# Side-chain changes in a nanobody directed at TccZ

The target is the insecticidal toxin complex protein TccZ of an unclassified Brenneria, possibly a single domain of it.

Target sequence: MKILSTIVISLISFSSISHAAVNGLAMTTKNDKIILSLDCINAVNKIEPEPGVLDSVHFMLDKPCSEQLSAFTVKNVGSTMTIEYKEARVWSGLIVSKLSSNFSISSSSANQMILRQLLTDAEKK

Starting nanobody, numbered sequentially: QVQLVESGGGLVQAGDSLRVSCAGSGFTFSRYVMGWFRQAPGKEREFVASIDTGGDTYYADSVRGRFTISRDNAESMMYLQMNSLKPEDTAVYYCAARHSRYIGFDSDGGNAYWGQGTQVTVSS

Every structure and outcome described here is computed, and none comes from measurement.

## 1. Binder positions 33 and 103

The first step puts phenylalanine in place of Val33 in CDR1 and leucine in place of Ile103 in CDR3. Val33 grazes the target's Val96 and Ser97, while Ile103 sits in a hydrophobic pocket of target residues Met81, Trp91, Leu99, Phe103 and Ile105. Predicted affinity decreases, so the starting design remains the template, the best so far. Leu103 keeps those partners and Phe33 packs on target Ser97, leaving the loss without a clear explanation.

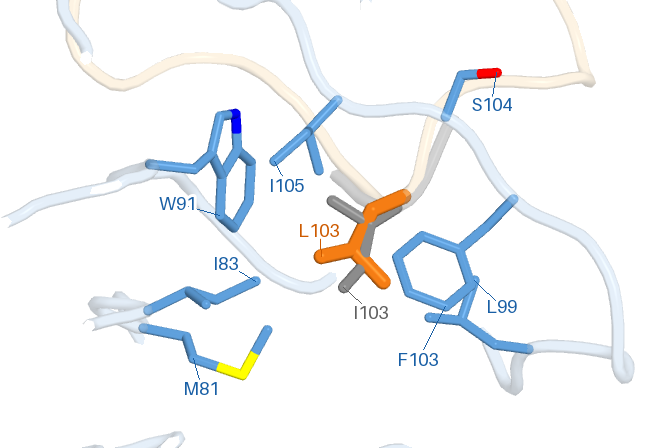
Leucine in place of Ile103, with the old side chain gray, the new one orange and target residues, including Met81, Trp91 and Phe103, blue. Here and below, any dashes link polar atoms that lie close in one sampled model; a bond that most other predictions lack is treated as absent in the text.

## 2. Binder positions 103 and 104

Methionine is tried in place of the pocket residue Ile103, with alanine in place of Gly104, which lightly touches the target's Trp91 and Leu94. The variant is a far poorer predicted binder. No reliable binding arrangement emerges, though even a methyl group may crowd position 104.

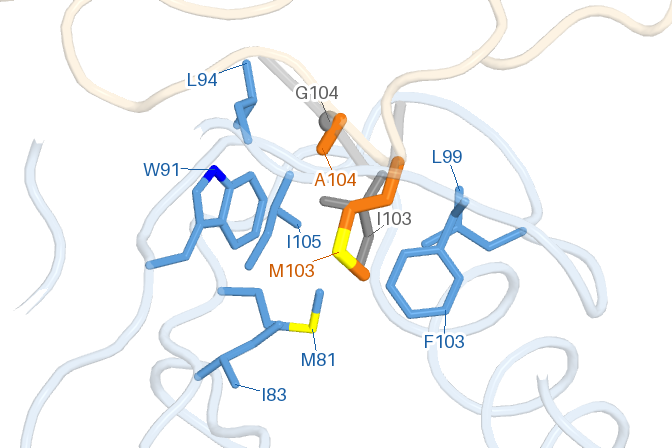
Methionine in place of Ile103 and alanine in place of Gly104, with target Met81, Trp91 and Leu94.

## 3. Binder positions 104 and 105

This step has glutamate in place of Gly104 and tyrosine in place of Phe105, which packs on target Val96 and shares a backbone hydrogen bond with target Leu94. The pair is predicted to diminish binding sharply. Glu104 hydrogen-bonds to target Trp91, but the binder's Asp106 loses its own bond there, and the Leu94 bond disappears. The added side chain probably unseats the loop.

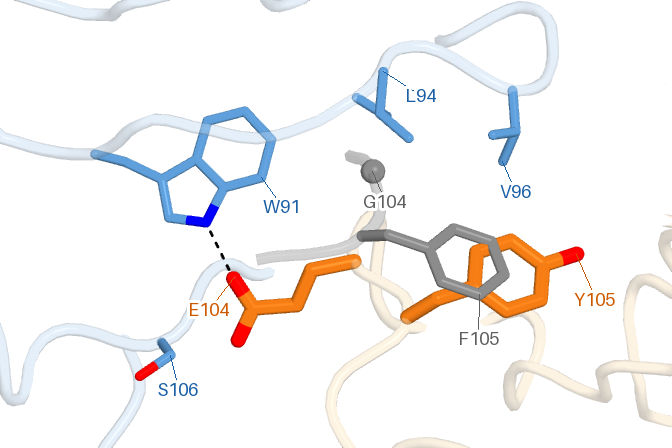
Glutamate in place of Gly104 and tyrosine in place of Phe105, with target Trp91, Leu94 and Val96.

## 4. Binder positions 52 and 102

Glutamate goes in place of Asp52, a CDR2 residue brushing target Ser97, and aspartate in place of Tyr102, a CDR3 residue resting on target Ser104. The design underperforms in silico. Glu52 reaches the backbone of target Lys98, while Asp102 makes only faint contact and the binder's Asp106 loses its bond to target Ser106. Either mutation could be responsible.

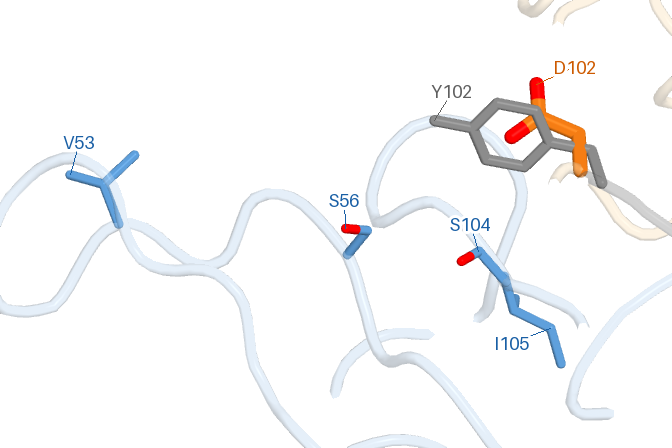
Aspartate in place of Tyr102, with target Val53, Ser56 and Ser104.

## 5. Binder positions 101 and 106

CDR3 receives leucine in place of Arg101, whose backbone pairs with target Ser104, and tyrosine in place of Asp106, which hydrogen-bonds to target Trp91 and Ser106. Predicted affinity decreases. Leu101 preserves the pairing, but Tyr106 packs on Trp91 without bonding to it, and the binder's Ser107 loses its bonds to the target's Ser92 backbone. The ring may displace its neighbor.

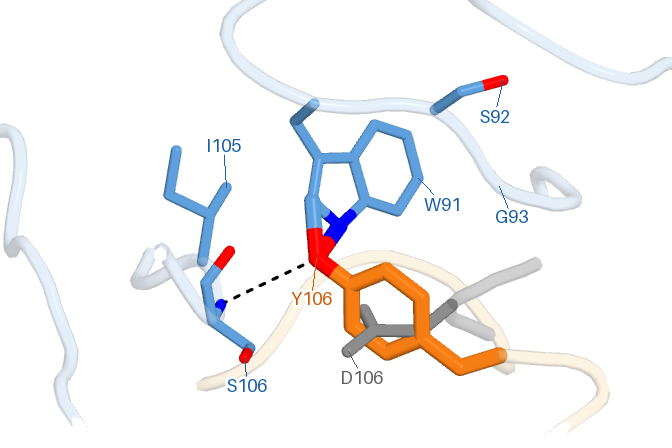
Tyrosine in place of Asp106, with target Trp91, Ser92 and Ser106.

## 6. Binder positions 52 and 104

The mutations are asparagine in place of Asp52 and tryptophan in place of Gly104, both at sites of marginal target contact. In silico, the design underperforms severely. No dependable complex is modelled, and the bulky indole is a likelier cause than the conservative amide.

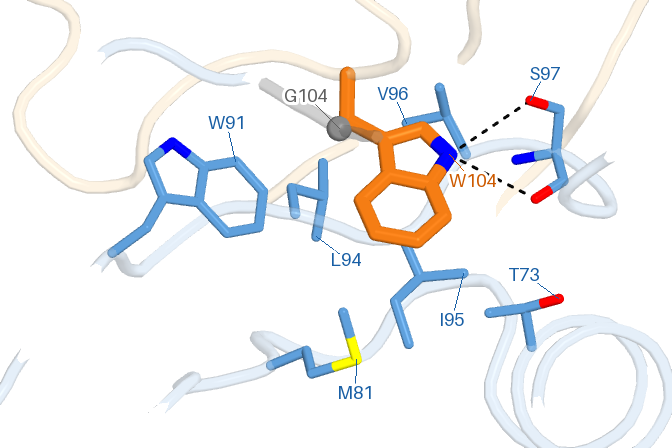
Tryptophan in place of Gly104, with target Met81, Trp91 and Leu94.

## 7. Binder positions 98 and 107

CDR3 takes lysine in place of Arg98, which skims target Val96 and Ser97, and aspartate in place of Ser107, which hydrogen-bonds to target Ser92 and Gly93. This is a better predicted binder and becomes the template. Lys98 stays peripheral, whereas Asp107 both bonds to and packs against Ser92. A carboxylate may suit that hydroxyl, although the two mutations cannot be separated.

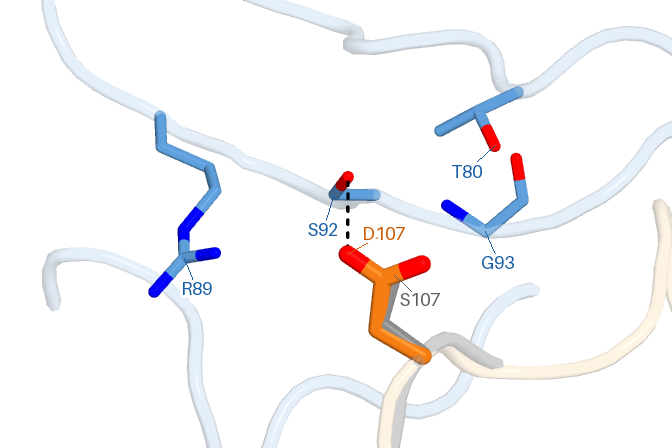
Aspartate in place of Ser107, with target Arg89, Ser92 and Gly93.

## 8. Binder positions 106 and 107

Methionine stands in place of Asp106 and glutamate in place of Asp107, the residues bonding to the target's Trp91, Ser106 and Ser92. The combination is predicted to diminish binding. Met106 merely packs on Ser106, and Glu107 retains only the backbone pairing with Ser92, so lost side-chain hydrogen bonds probably account for the decline.

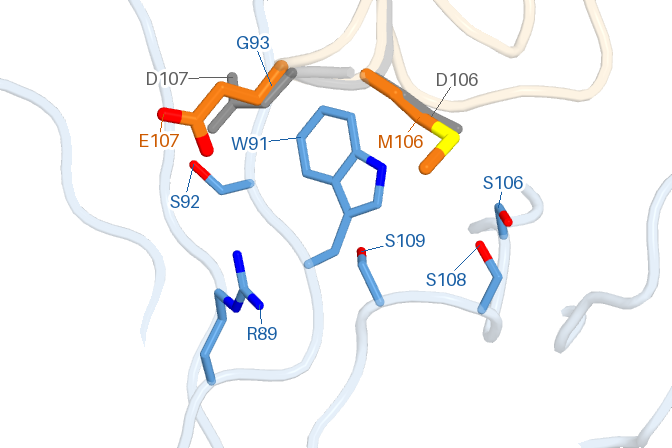
Methionine in place of Asp106 and glutamate in place of Asp107, with target Trp91, Ser92 and Ser106.

## 9. Binder positions 101 and 102

Proline is introduced in place of Arg101, which in this template forms a salt bridge with target Glu50, and serine in place of Tyr102, which lies on target Ser104 and Ile105. The result is a poorer predicted binder. Pro101 still pairs with the Ser104 backbone, but the salt bridge is gone and Ser102 hardly reaches the target. Losing the charge, or stiffening the loop, may explain the result.

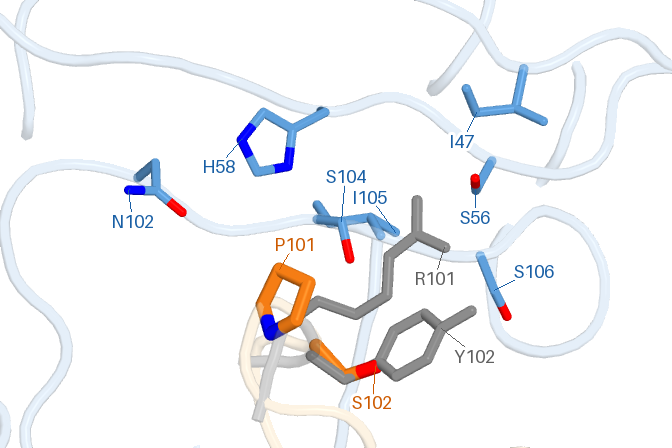
Proline in place of Arg101 and serine in place of Tyr102, with target His58, Ser104 and Ile105.

## 10. Binder positions 52 and 102

Aspartate is again put in place of Tyr102, now with serine in place of Asp52, beside target Ser97. Predicted affinity is essentially unchanged, and the template is retained. Neither new residue engages the target firmly. The tyrosine ring thus seems dispensable, which casts suspicion on Glu52 in step 4, although the templates differ.

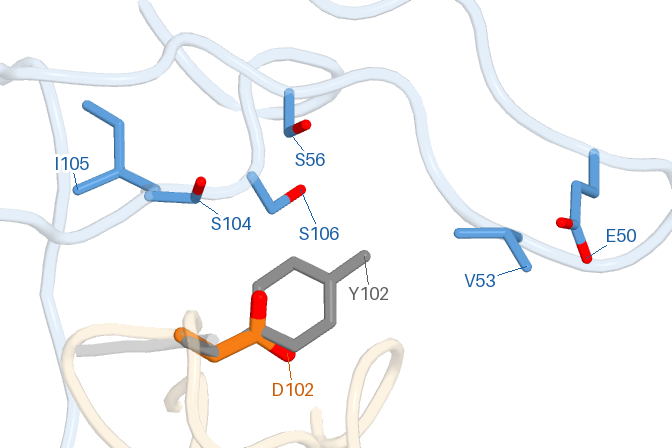
Aspartate in place of Tyr102, with target Val53, Ser104 and Ile105.

## 11. Binder positions 103 and 104

Glycine in place of Ile103 removes the pocket side chain, while methionine in place of Gly104 adds one next door. The variant underperforms in silico. Gly103 keeps only its backbone bond to target Ser104, and Met104 packs on target Met81, Trp91 and Gly93 through Ile95. The loss is milder than with earlier mutations of Gly104, perhaps because methionine partly uses the vacated space.

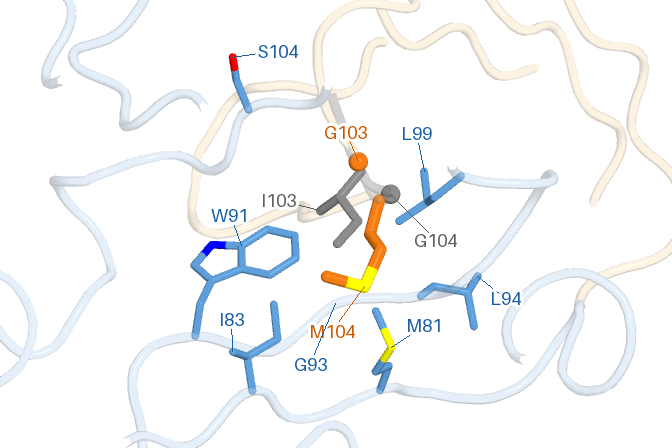
Glycine in place of Ile103 and methionine in place of Gly104, with target Met81, Trp91 and Leu94.

## 12. Binder positions 102 and 107

Here methionine is in place of Tyr102, which rests on target Ser104 and Ile105, and glycine in place of Asp107, the partner of target Ser92. The design performs about as well as the template in silico and is not adopted. Met102 extends its packing to target Val53 and Ser106, while Gly107 keeps just the backbone bond. The effects may cancel, or both may be small.

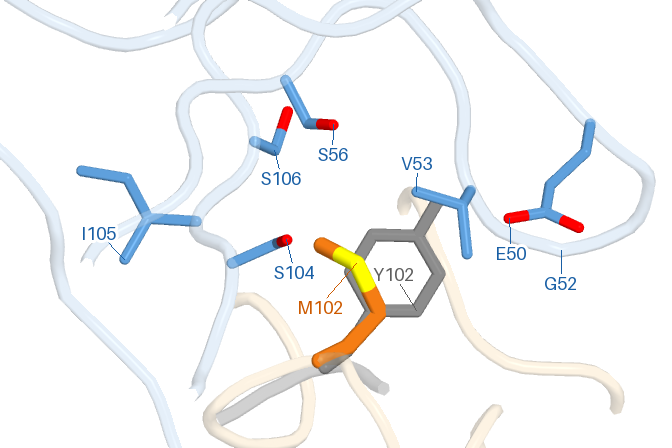
Methionine in place of Tyr102, with target Val53, Ser104, Ile105 and Ser106.

## 13. Binder positions 101 and 104

Glutamine in place of Arg101, the partner of target Glu50, accompanies arginine in place of Gly104, near target Trp91. Predicted affinity decreases steeply. The salt bridge vanishes, Arg104 lies against Trp91, and the nanobody shifts, losing hydrogen bonds to target Leu94 and Trp91. Crowding at position 104 is again plausible.

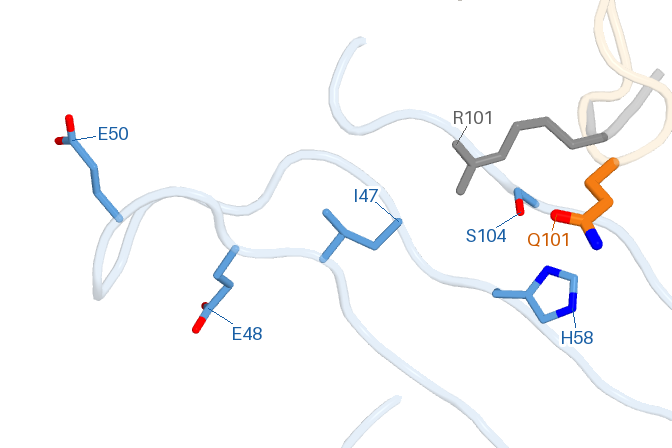
Glutamine in place of Arg101, with target Glu50, His58 and Ser104.

## 14. Binder positions 33 and 99

Leucine is set in place of Val33, which grazes target Val96 and Ser97, and tyrosine in place of His99, a CDR3 residue just touching target Glu50. These mutations are predicted to boost binding, and both enter the template. Leu33 packs on Val96, Tyr99 has no consistent partner, and the binder's Arg101 comes to rest on target His58. Closer aliphatic packing is a plausible cause, though neither mutation is tested alone.

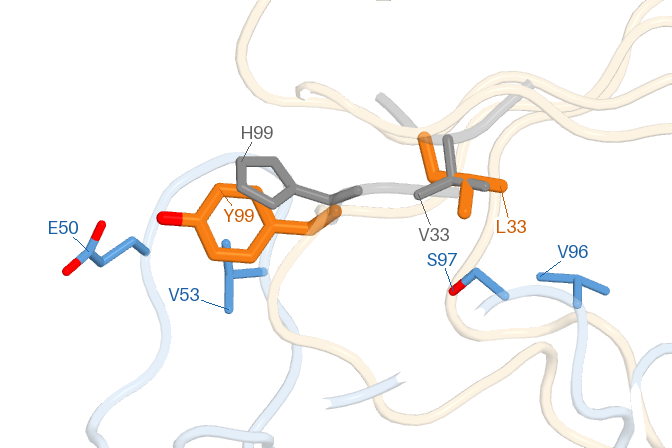
Leucine in place of Val33 and tyrosine in place of His99, with target Glu50, Val96 and Ser97.

## 15. Binder positions 50 and 102

This step puts isoleucine in place of Ser50 in CDR2 and tryptophan in place of Tyr102. The old residues hydrogen-bond to the target backbone at Val96 and Leu54, respectively. A much poorer predicted binder results. Both bonds give way to packing, with Ile50 on Val96 and Trp102 spread from target Val53 to Ser106. The binder's Phe47 and Tyr58 also lose contacts, suggesting that Ile50 wedges the surfaces apart.

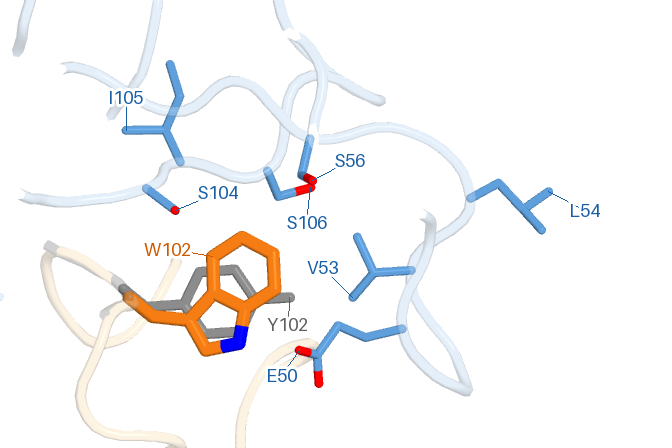
Tryptophan in place of Tyr102, with target Val53, Leu54, Ser56 and Ser104.

## 16. Binder positions 104 and 111

CDR3 carries leucine in place of Gly104, near target Trp91, and leucine in place of Asn111, which brushes target Leu54. The pair is predicted to diminish binding greatly. Leu111 packs on Leu54, while Leu104 takes up target Met81 and Trp91 as the binder's Ile103 loses them and the nanobody shifts. The neighboring side chains apparently compete for one pocket.

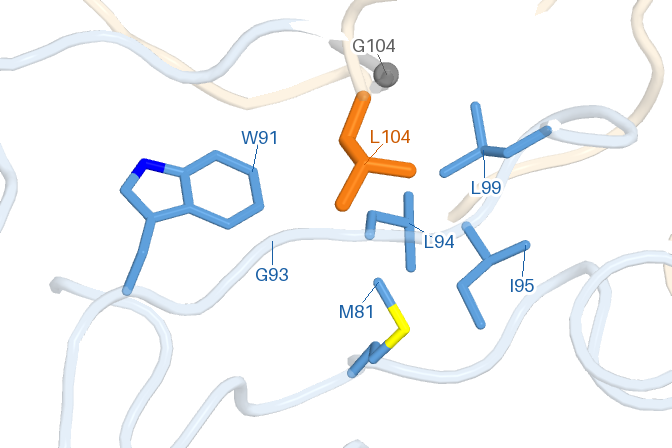
Leucine in place of Gly104, with target Met81, Trp91 and Leu99.

## 17. Binder positions 102 and 103

Phenylalanine goes in place of Tyr102, which bonds to the target's Leu54 backbone, and leucine in place of the pocket residue Ile103. Predicted affinity decreases. Phe102 lacks that bond, while Leu103 keeps the pocket contacts and adds target Ile83. Together with step 1, this hints that isoleucine's branching fits better, although contacts alone do not show why.

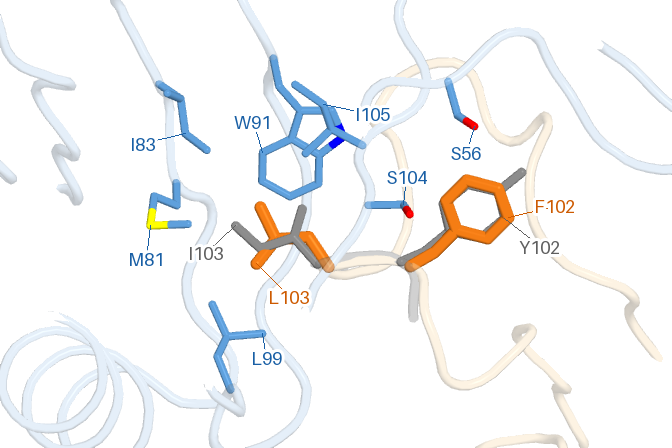
Phenylalanine in place of Tyr102 and leucine in place of Ile103, with target Ser56, Ile83 and Trp91.

## 18. Binder positions 50 and 113

Leucine is tried in place of Ser50, which bonds to the target's Val96 backbone, with histidine in place of Tyr113, a CDR3 residue without lasting target contact. The design underperforms badly in silico. His113 stays unengaged, while Leu50 trades the bond for packing, and framework Phe47 loses target Val77 and Val96. As in step 15, position 50 seems to need a small polar residue.

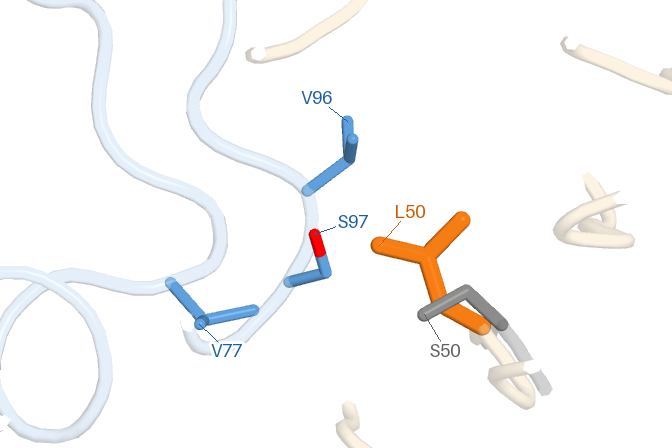
Leucine in place of Ser50, with target Val77, Val96 and Ser97.

## What the predictions favor

The best design comes from step 14 and carries Leu33, Lys98, Tyr99 and Asp107. It is a better predicted binder than the starting nanobody, with a confidently modelled interface.

Final sequence: QVQLVESGGGLVQAGDSLRVSCAGSGFTFSRYLMGWFRQAPGKEREFVASIDTGGDTYYADSVRGRFTISRDNAESMMYLQMNSLKPEDTAVYYCAAKYSRYIGFDDDGGNAYWGQGTQVTVSS

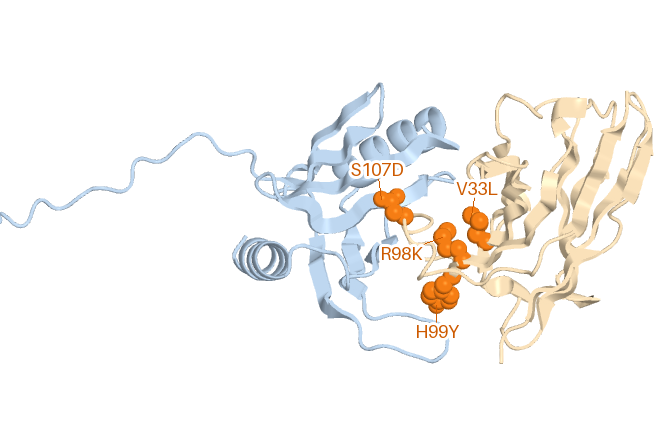
The final complex, with the target pale blue, the binder pale orange and side chains differing from the start as orange spheres.

The predictions favor a CDR3 whose backbone pairs with target Ser104, Leu94 and Ser92. Binder Ile103 fills the hydrophobic pocket around target Met81 and Trp91, with glycine beside it at 104. Short acidic side chains at binder positions 106 and 107 suit the target's Trp91, Ser106 and Ser92, though the evidence at 107 is weaker. Arginine appears preferable at 101, while 102 is more tolerant.

Around target Val96, the models favor the binder's hydrophobic Leu33, Phe47 and Phe105, with small, polar Ser50 bonding to the backbone. The binder's Phe37 and Tyr58, never varied, cover target Leu94 and Lys98, respectively.

All these preferences are inferred from paired mutations. The clearest things to avoid are any side chain at binder position 104 and a bulky hydrophobic one at 50, where extra packing seems to come at the expense of established contacts.